Mutating a minibinder against a Spiruromorpha ADF-H domain

The target is an ADF-H domain-containing protein from Spiruromorpha: MLIKGLFLPIFDWTVHGAVEMGTLKICAVPADVKDELERFRFSRKRSTNALILKIDPVKQLIVLDRKLENCDPSVISDELPVQQPRYIVISYERVHDDGRLSYPLCLILYSPPGCCPQLRVMYAGSRNNLAKECQLNKNLEIREADELTKELLESKL

The starting minibinder is: QRISEARRKELKARLKDLDTATKTLVDEAWERNGIEGGDPEYTEEESNLHFRLYVNITKVEDELKQ

Modelled complex:
């Protein structure tokens, strides 16, 4: 099957590296990512921080994509691919009306409208296990990167 | 397993081509049966190609981390 004007690069790259379409199963969180999540949970950094995670569909594993420190939600939003899903683990610096600071943790599934259907299923299916590994009670789903705002986080956290 | 600068440049160009191919696939599916704010409906061939594009993007990204 040909896609307009893109036949040769796609065809050439898939000749020897073709991967069978993955089965629908829960992707594992490998030990190095578990260690990173643990370090993230117990960080004493007084700022908004985030981990962006993705699924490796060949290995059926959740892997670290990006680590962001001292970031606005808009910085996190800018790191999200337009057509690919991601998980975001955020520690959000919340200033309460009385001046008290807190750092609520949240798992966010970013599931954009144009992403691959098989990936959408893999991300949706693996979300609860990842939330358990992060020891998080709060998780959210967004469909557009620009939904990730200070306003959203403060309304839901 | 460090990659050369020439290889790195080639991989970045391939990543850009893969991203463009993905966008083209999504745009064509959208033109066929997309609803504003909803997901496009993919044919089986488009869905399989989209997945293969993601797999290849992942491999390129992993090699670029070396």
């Amino acid at each position: 099957m040909l896609i307009k004007g893109l036949f040769l690069p796609i065809f050439d790259w898939t000749v020897h590296g073709a991967v069978e379409m993955g089965t629908l199963k829960i992707c594992a969180v490998p030990a190095d990512v578990k260690d990173e999540l643990e370090r993230f949970r117990f960080s004493r950094k007084r700022s908004t921080n985030a981990l962006i995670l993705k699924i490796d569909p060949v290995k059926q594993l959740i892997v670290l994509d990006r680590k962001l420190e001292n970031c606005d939600p808009s910085v996190i939003s800018d790191e999200l691919p337009v057509q690919q899903p991601r998980y975001i683990v955020i520690s959000y610096e919340r200033v309460h009306d009385d001046g008290r600071l807190s750092y609520p943790l949240c798992l966010i599934l970013y599931s954009p409208p144009g992403c691959c259907p098989q990936l959408r299923v893999m991300y949706a299916g693996s979300r609860n296990n990842l939330a358990k590994e992060c020891q998080l009670n709060k998780n959210l789903e967004i469909r557009e990167a620009d939904e990730l705002t200070k306003e959203l986080l403060e309304s839901k956290l | 397993q460090r990659i050369s600068e020439a290889r790195r440049k080639e991989l970045k160009a391939r990543l850009k081509d893969l991203d463009t191919a993905t966008k083209t696939l999504v745009d064509e599916a959208w033109e066929r049966n997309g609803i504003e704010g909803g997901d496009p409906e993919y044919t089986e061939e488009e869905s399989n190609l989209h997945f293969r594009l993601y797999v290849n993007i992942t491999k390129v990204e992993d090699e670029l981390k070396q």

Nothing here was measured in a lab; all structures and binding effects are computed predictions.

1. What would p.Tyr54Arg with p.Glu61Arg do to target engagement? The binder's Tyr54 lies against target Pro57, Gln84 and Leu119 and hydrogen-bonds to Tyr123 and the Ile55 backbone, while its Glu61 forms a salt bridge with target Lys54. Predicted engagement is much weaker, and the starting sequence remains the working design. The variant cannot be placed reliably. Losing a well-fitted ring could be responsible, as could turning an attractive charge into a repulsive one.

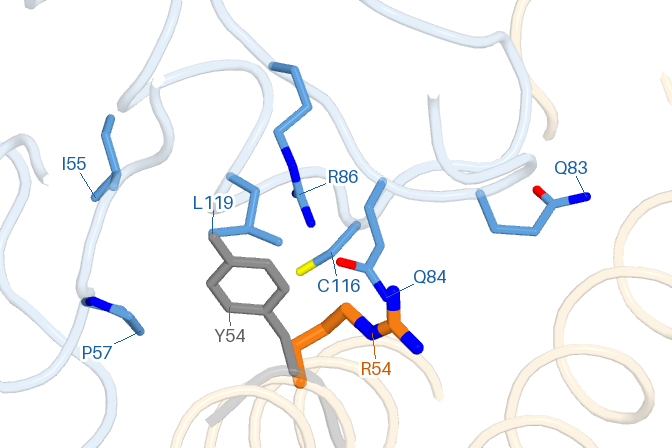
p.Tyr54Arg overlaid on the earlier pose near target Ile55, Pro57 and Leu119, with the old side chain gray, the new one orange and target residues blue. The close-ups each come from a single predicted structure, whose polar contacts are dashed; the text goes by what most predictions agree on, which may be fewer bonds.

2. Would you keep or drop a variant carrying p.Arg52Glu and p.Leu53Ala? In the binder's second helix, Arg52 grazes target Thr14 and Val19, and Leu53 makes no lasting contact. Keep it: predicted binding improves, and this becomes the working design. Glu52 only brushes target Phe11, Val15 and Ala18, and Ala53 stays clear. The benefit may be indirect, since binder Trp30, Asp39 and Lys65 gain contacts, though others are lost.

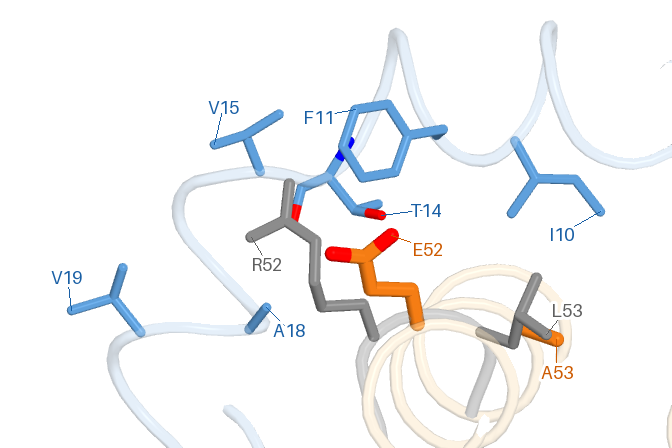
p.Arg52Glu and p.Leu53Ala with target Phe11, Thr14, Val15, Ala18 and Val19.

3. What happens if we go with p.Leu25Gly and p.Glu61Arg? Leu25, in the first helix, rests against target Ile3 and Phe7; Glu61 pairs with target Lys54. Modelled binding gets much weaker. Gly25 loses the hydrophobic contacts, and Arg61 sits near the like charges of target Arg66 and Arg86. Repulsion is a plausible cause, but glycine also tends to destabilize helices.

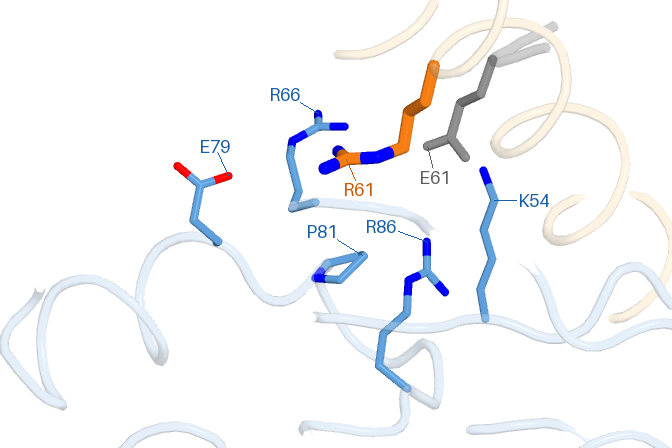
p.Glu61Arg with target Lys54, Arg66 and Arg86.

4. Suppose p.Glu52Tyr and p.Lys65His were introduced: how would binding respond? Glu52 skims the target around Val15, and Lys65 hydrogen-bonds to the backbone of target Leu64, despite lying near target Lys54. Binding is predicted to weaken sharply. Tyr52 reaches target Phe11 and Trp13, but His65 makes no lasting contact and binder Trp30 leaves target Pro113. The new aromatic contacts apparently cannot offset these losses.

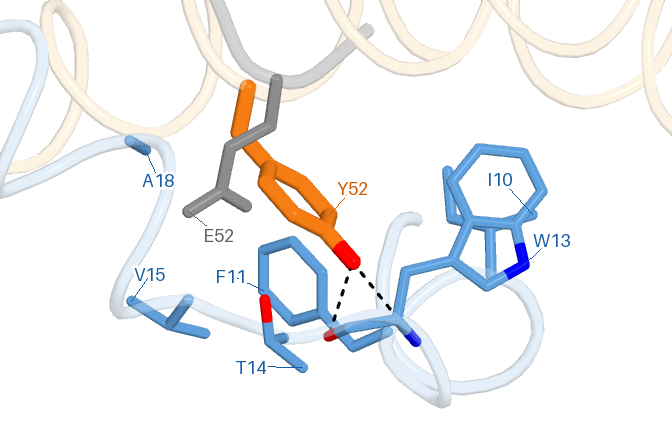
p.Glu52Tyr with target Phe11, Trp13 and Val15.

5. Is there any benefit from p.Leu18Phe with p.Asn56Tyr? Binder Leu18 leans on target Ile10, which Asn56 only brushes. None: the pair is a predicted liability. Both rings meet Ile10, with Phe18 also reaching target Phe7 and Tyr56 reaching Trp13. However, binder Asp39 loses its hydrogen bond to the target's Gly114 backbone, so the added bulk may pull the binder from a better fit.

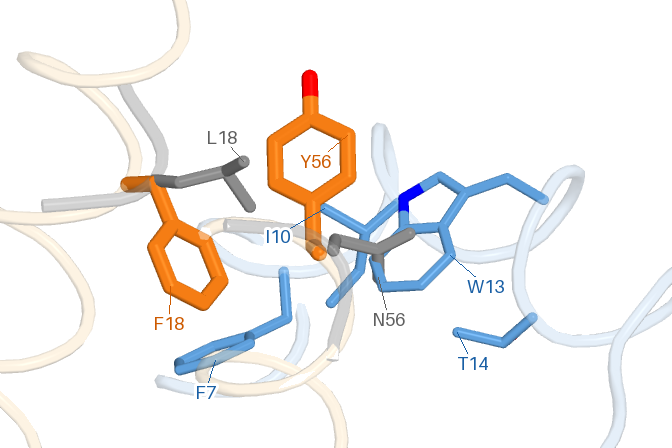
p.Asn56Tyr and p.Leu18Phe with target Phe7, Ile10 and Trp13.

6. How would p.Trp30Gln and p.Thr58Tyr affect engagement? Binder Trp30 rests on target Pro113, and Thr58 lightly touches target Asp56. Engagement is predicted to be weaker. Tyr58 spreads across target Lys54, Asp56 and Pro57 and hydrogen-bonds to Asp56. Meanwhile, Gln30 loses touch, and binder Tyr42 and His50 give up hydrogen bonds to the Gly114 backbone. Holding that target loop may matter more than the new contacts.

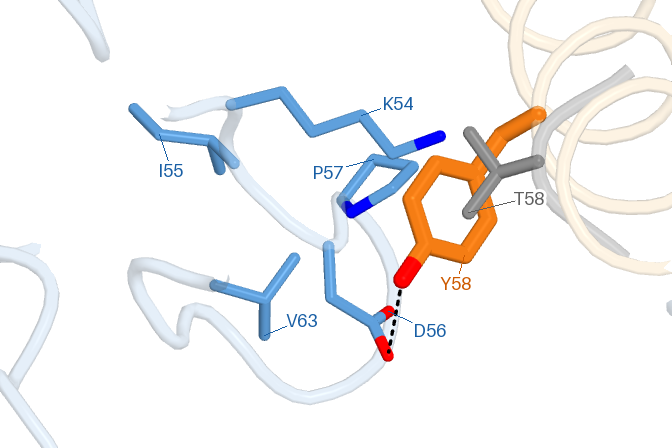
p.Thr58Tyr with target Lys54, Asp56 and Pro57.

7. Would you keep or drop p.Trp30Arg with p.Thr58Val? Again, the starting points are Trp30 on target Pro113 and Thr58 at the edge of target Asp56. Keep it: modelled binding improves, making this the working design. Arg30 just reaches target Pro113 and Gly114, while Val58 settles against Asp56. Valine may offer a snugger fit at a similar size, but neither mutation is tested alone. Binder Asp39 and Tyr42 lose hydrogen bonds to Gly114 even here, so such losses need not be decisive.

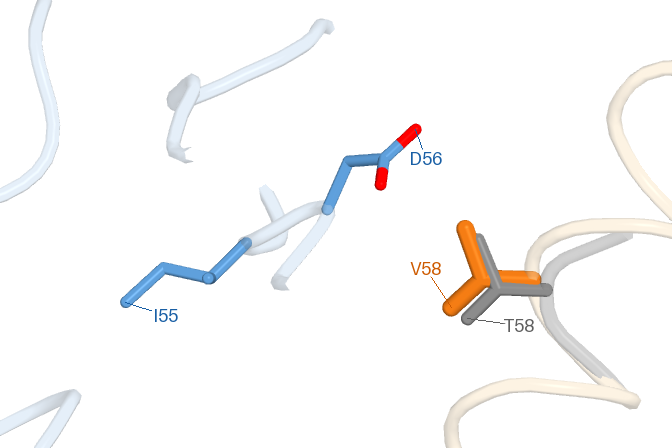
p.Thr58Val with target Ile55 and Asp56.

8. What happens if we go with p.Lys9Arg? Lys9, early in the first helix, has no lasting target contact. Predicted binding is roughly unchanged, and the mutation is not carried forward. Arg9 also stays clear, and keeping the same charge away from the interface probably disturbs little.

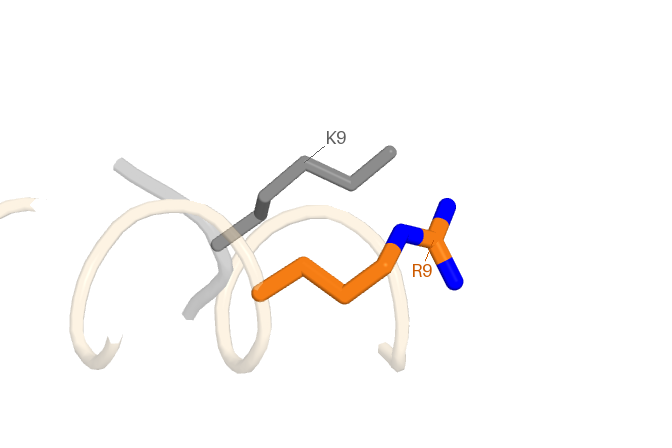
p.Lys9Arg, with no target residue close enough to draw.

9. Suppose we introduced p.Glu28Phe and p.Glu61Ala: what would follow? Binder Glu28 grazes the target's first three residues, and Glu61 bridges to target Lys54. Binding is predicted to weaken greatly, and no reliable bound arrangement emerges. All three variants replacing Glu61 fare badly, suggesting that its charge matters, although each carries a second mutation.

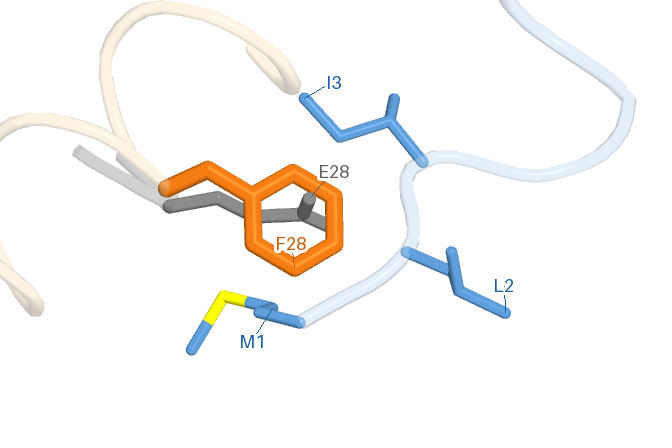
p.Glu28Phe overlaid on the earlier pose beside target Met1, Leu2 and Ile3.

10. Does any benefit come from p.Ala21Met and p.Tyr54Leu? Ala21 brushes target Leu6, while Tyr54 combines ring contacts with hydrogen bonds to target Ile55 and Tyr123. None: predicted binding is far worse. The binder shifts, Met21 finds no partner, and Leu54 touches only target Cys116 and Leu119. Like arginine, leucine probably cannot reproduce tyrosine's flat ring and precisely placed hydroxyl.

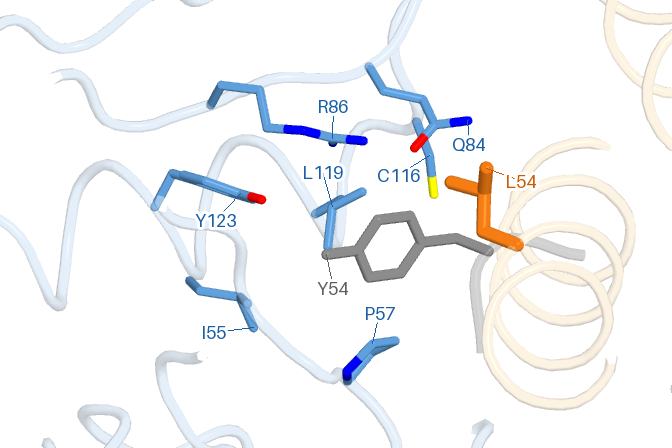
p.Tyr54Leu with target Ile55, Pro57, Cys116, Leu119 and Tyr123.

11. What would p.His50Tyr do to engagement? Binder His50 hydrogen-bonds to the backbone of target Gln83 and lies against Cys115 and Cys116. Predicted engagement is stronger, and this becomes the working design. Tyr50 keeps those contacts and adds target Gly114, while binder Asp39 and Tyr42 regain their hydrogen bonds to that glycine's backbone. The larger ring seems to seat the loop better, and here the credit belongs to a single mutation.

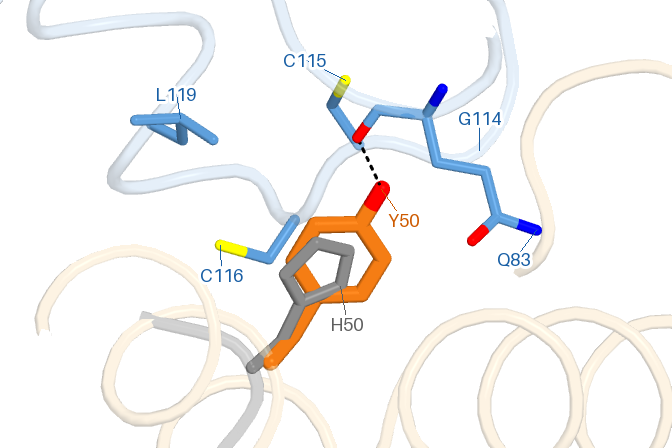
p.His50Tyr with target Gln83, Gly114, Cys115 and Cys116.

12. Would you keep or drop p.Arg30Lys? Arg30 makes glancing contact with target Pro113 and Gly114. Drop it: predicted binding suffers. Lys30 preserves the charge but no longer stays in contact, suggesting that arginine's reach or its broad, flat tip is useful.

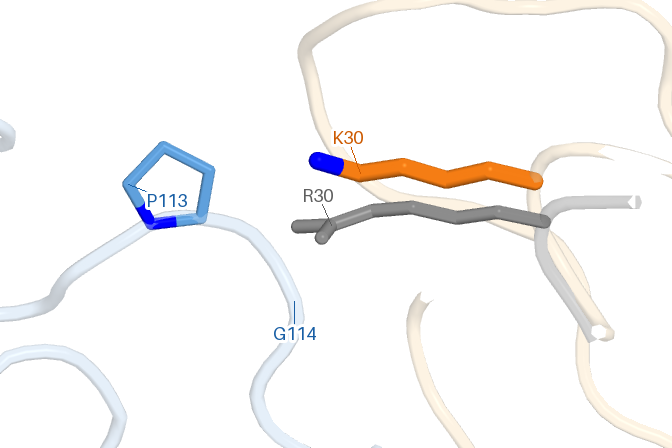
p.Arg30Lys with target Pro113 and Gly114.

13. What happens if we go with p.Arg7Val and p.Val60Lys? Neither binder Arg7 nor Val60 has a lasting target contact. Modelled binding gets much weaker. The replacements also stay clear; elsewhere, binder Ile57 leaves target Gln84 and Glu52 meets target Phe11. These contacts do not explain so large a drop, which might reflect the binder's own folding.

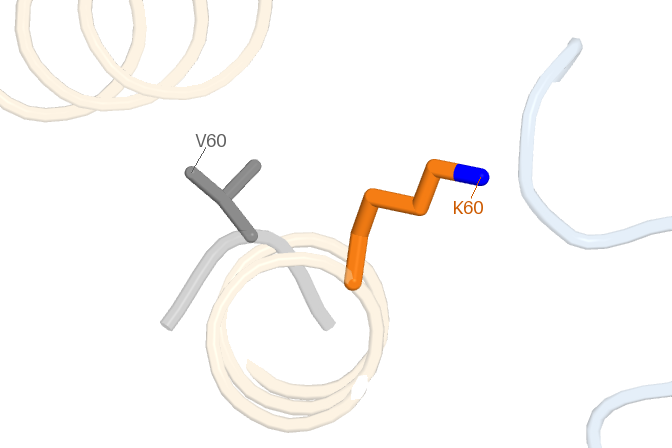
p.Val60Lys with the old binder overlaid on the new pose and no target residue close enough to draw.

14. Suppose p.Leu11Phe and p.Arg30Tyr were introduced: how would binding change? Binder Leu11 is off the interface, and Arg30 skims target Pro113 and Gly114. Binding is predicted to weaken. Phe11 remains out of contact and Tyr30 skims the same two residues, so the contacts offer no clear explanation.

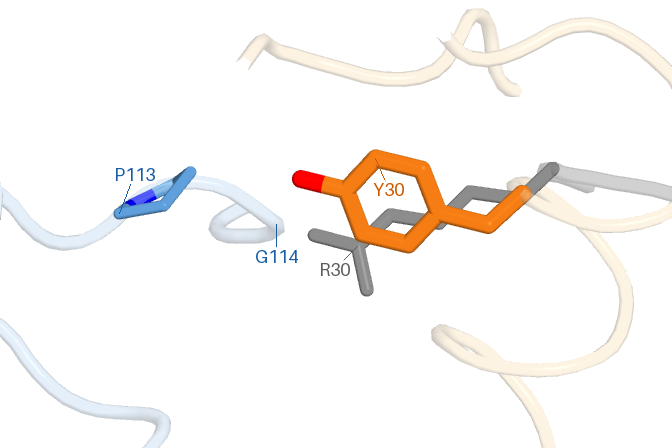
p.Arg30Tyr with target Pro113 and Gly114.

15. Is anything gained from p.Gly38Thr with p.Asn48Ile? Gly38, in the binder's loop, brushes target Pro113 and Gly114, while Asn48 hydrogen-bonds to target Gln118. No: the pair is a predicted liability. Thr38 keeps the light contacts, Ile48 trades the hydrogen bond for contact with target Met21, and binder Glu45 gains a salt bridge to target Lys4. The lost hydrogen bond or a stiffer loop could outweigh those gains.

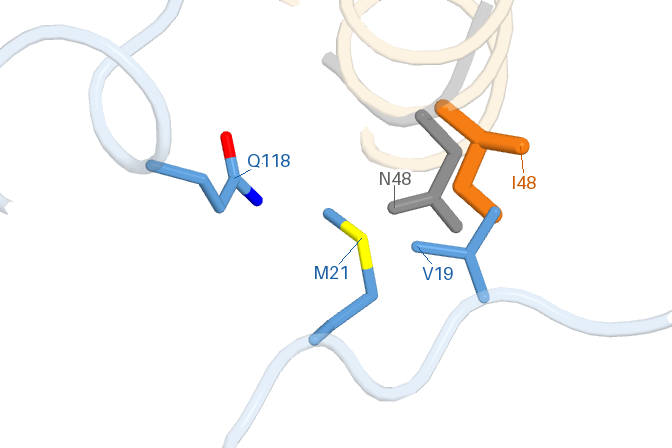
p.Asn48Ile with target Val19, Met21 and Gln118.

16. How would p.Tyr50Arg and p.Val60Glu affect engagement? Tyr50 covers target Gly114 through Cys116 and hydrogen-bonds to the Gln83 backbone; Val60 has no lasting contact. Predicted engagement is much weaker. Arg50 hydrogen-bonds to the Gln83 and Gly114 backbones, but binder Tyr42 loses its packing against Gly114 and Cys116, and Phe51 leaves target Met122. A ring may support these neighbors better. Yet Glu60, still off the interface, could be responsible, since both variants with a charge there fare badly.

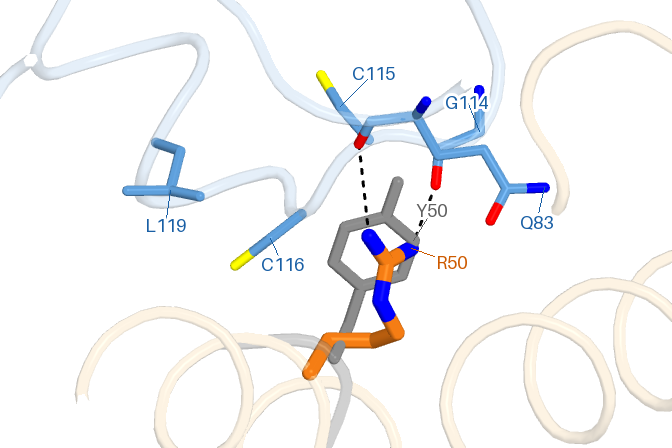
p.Tyr50Arg with target Gln83, Gly114, Cys115 and Cys116.

The best design comes from trial 11 and carries p.Trp30Arg, p.His50Tyr, p.Arg52Glu, p.Leu53Ala and p.Thr58Val. It has a confidently modelled interface and is predicted to bind far better than the starting design: QRISEARRKELKARLKDLDTATKTLVDEARERNGIEGGDPEYTEEESNLYFEAYVNIVKVEDELKQ

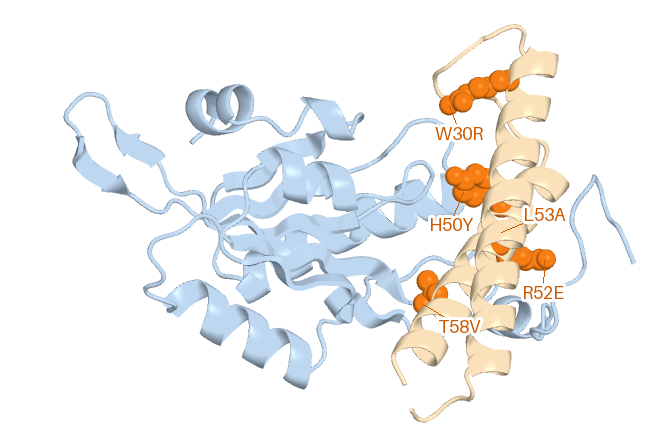
The final complex, with the target pale blue, the binder pale orange and side chains that differ from the start shown as orange spheres.

The predictions favor an aromatic core on the binder's second helix. Tyr50 covers the target's Gly114 to Cys116 stretch and bonds to the Gln83 backbone. Phe51, never mutated here, meets target Pro57, Leu119 and Met122, and Tyr54 supplies both a ring and hydrogen bonds to target Ile55 and Tyr123.

Around that core, the favored design places acids opposite the target's basic residues: Asp39 by Arg120 and Arg143, and Glu61 by Lys54 and Arg86. Binder Asp39 and Tyr42 hold the Gly114 backbone, Asn48 offers a polar partner to target Gln118, and compact Val58 fits against target Asp56. Arginine is preferred to lysine at binder position 30.

The predictions argue against replacing binder Tyr54 or Glu61, putting a charge at position 60, or adding large rings at the margins just to gain contacts. Those warnings all come from paired mutations, so they are less certain than the preferences for Tyr50 over histidine and Arg30 over lysine.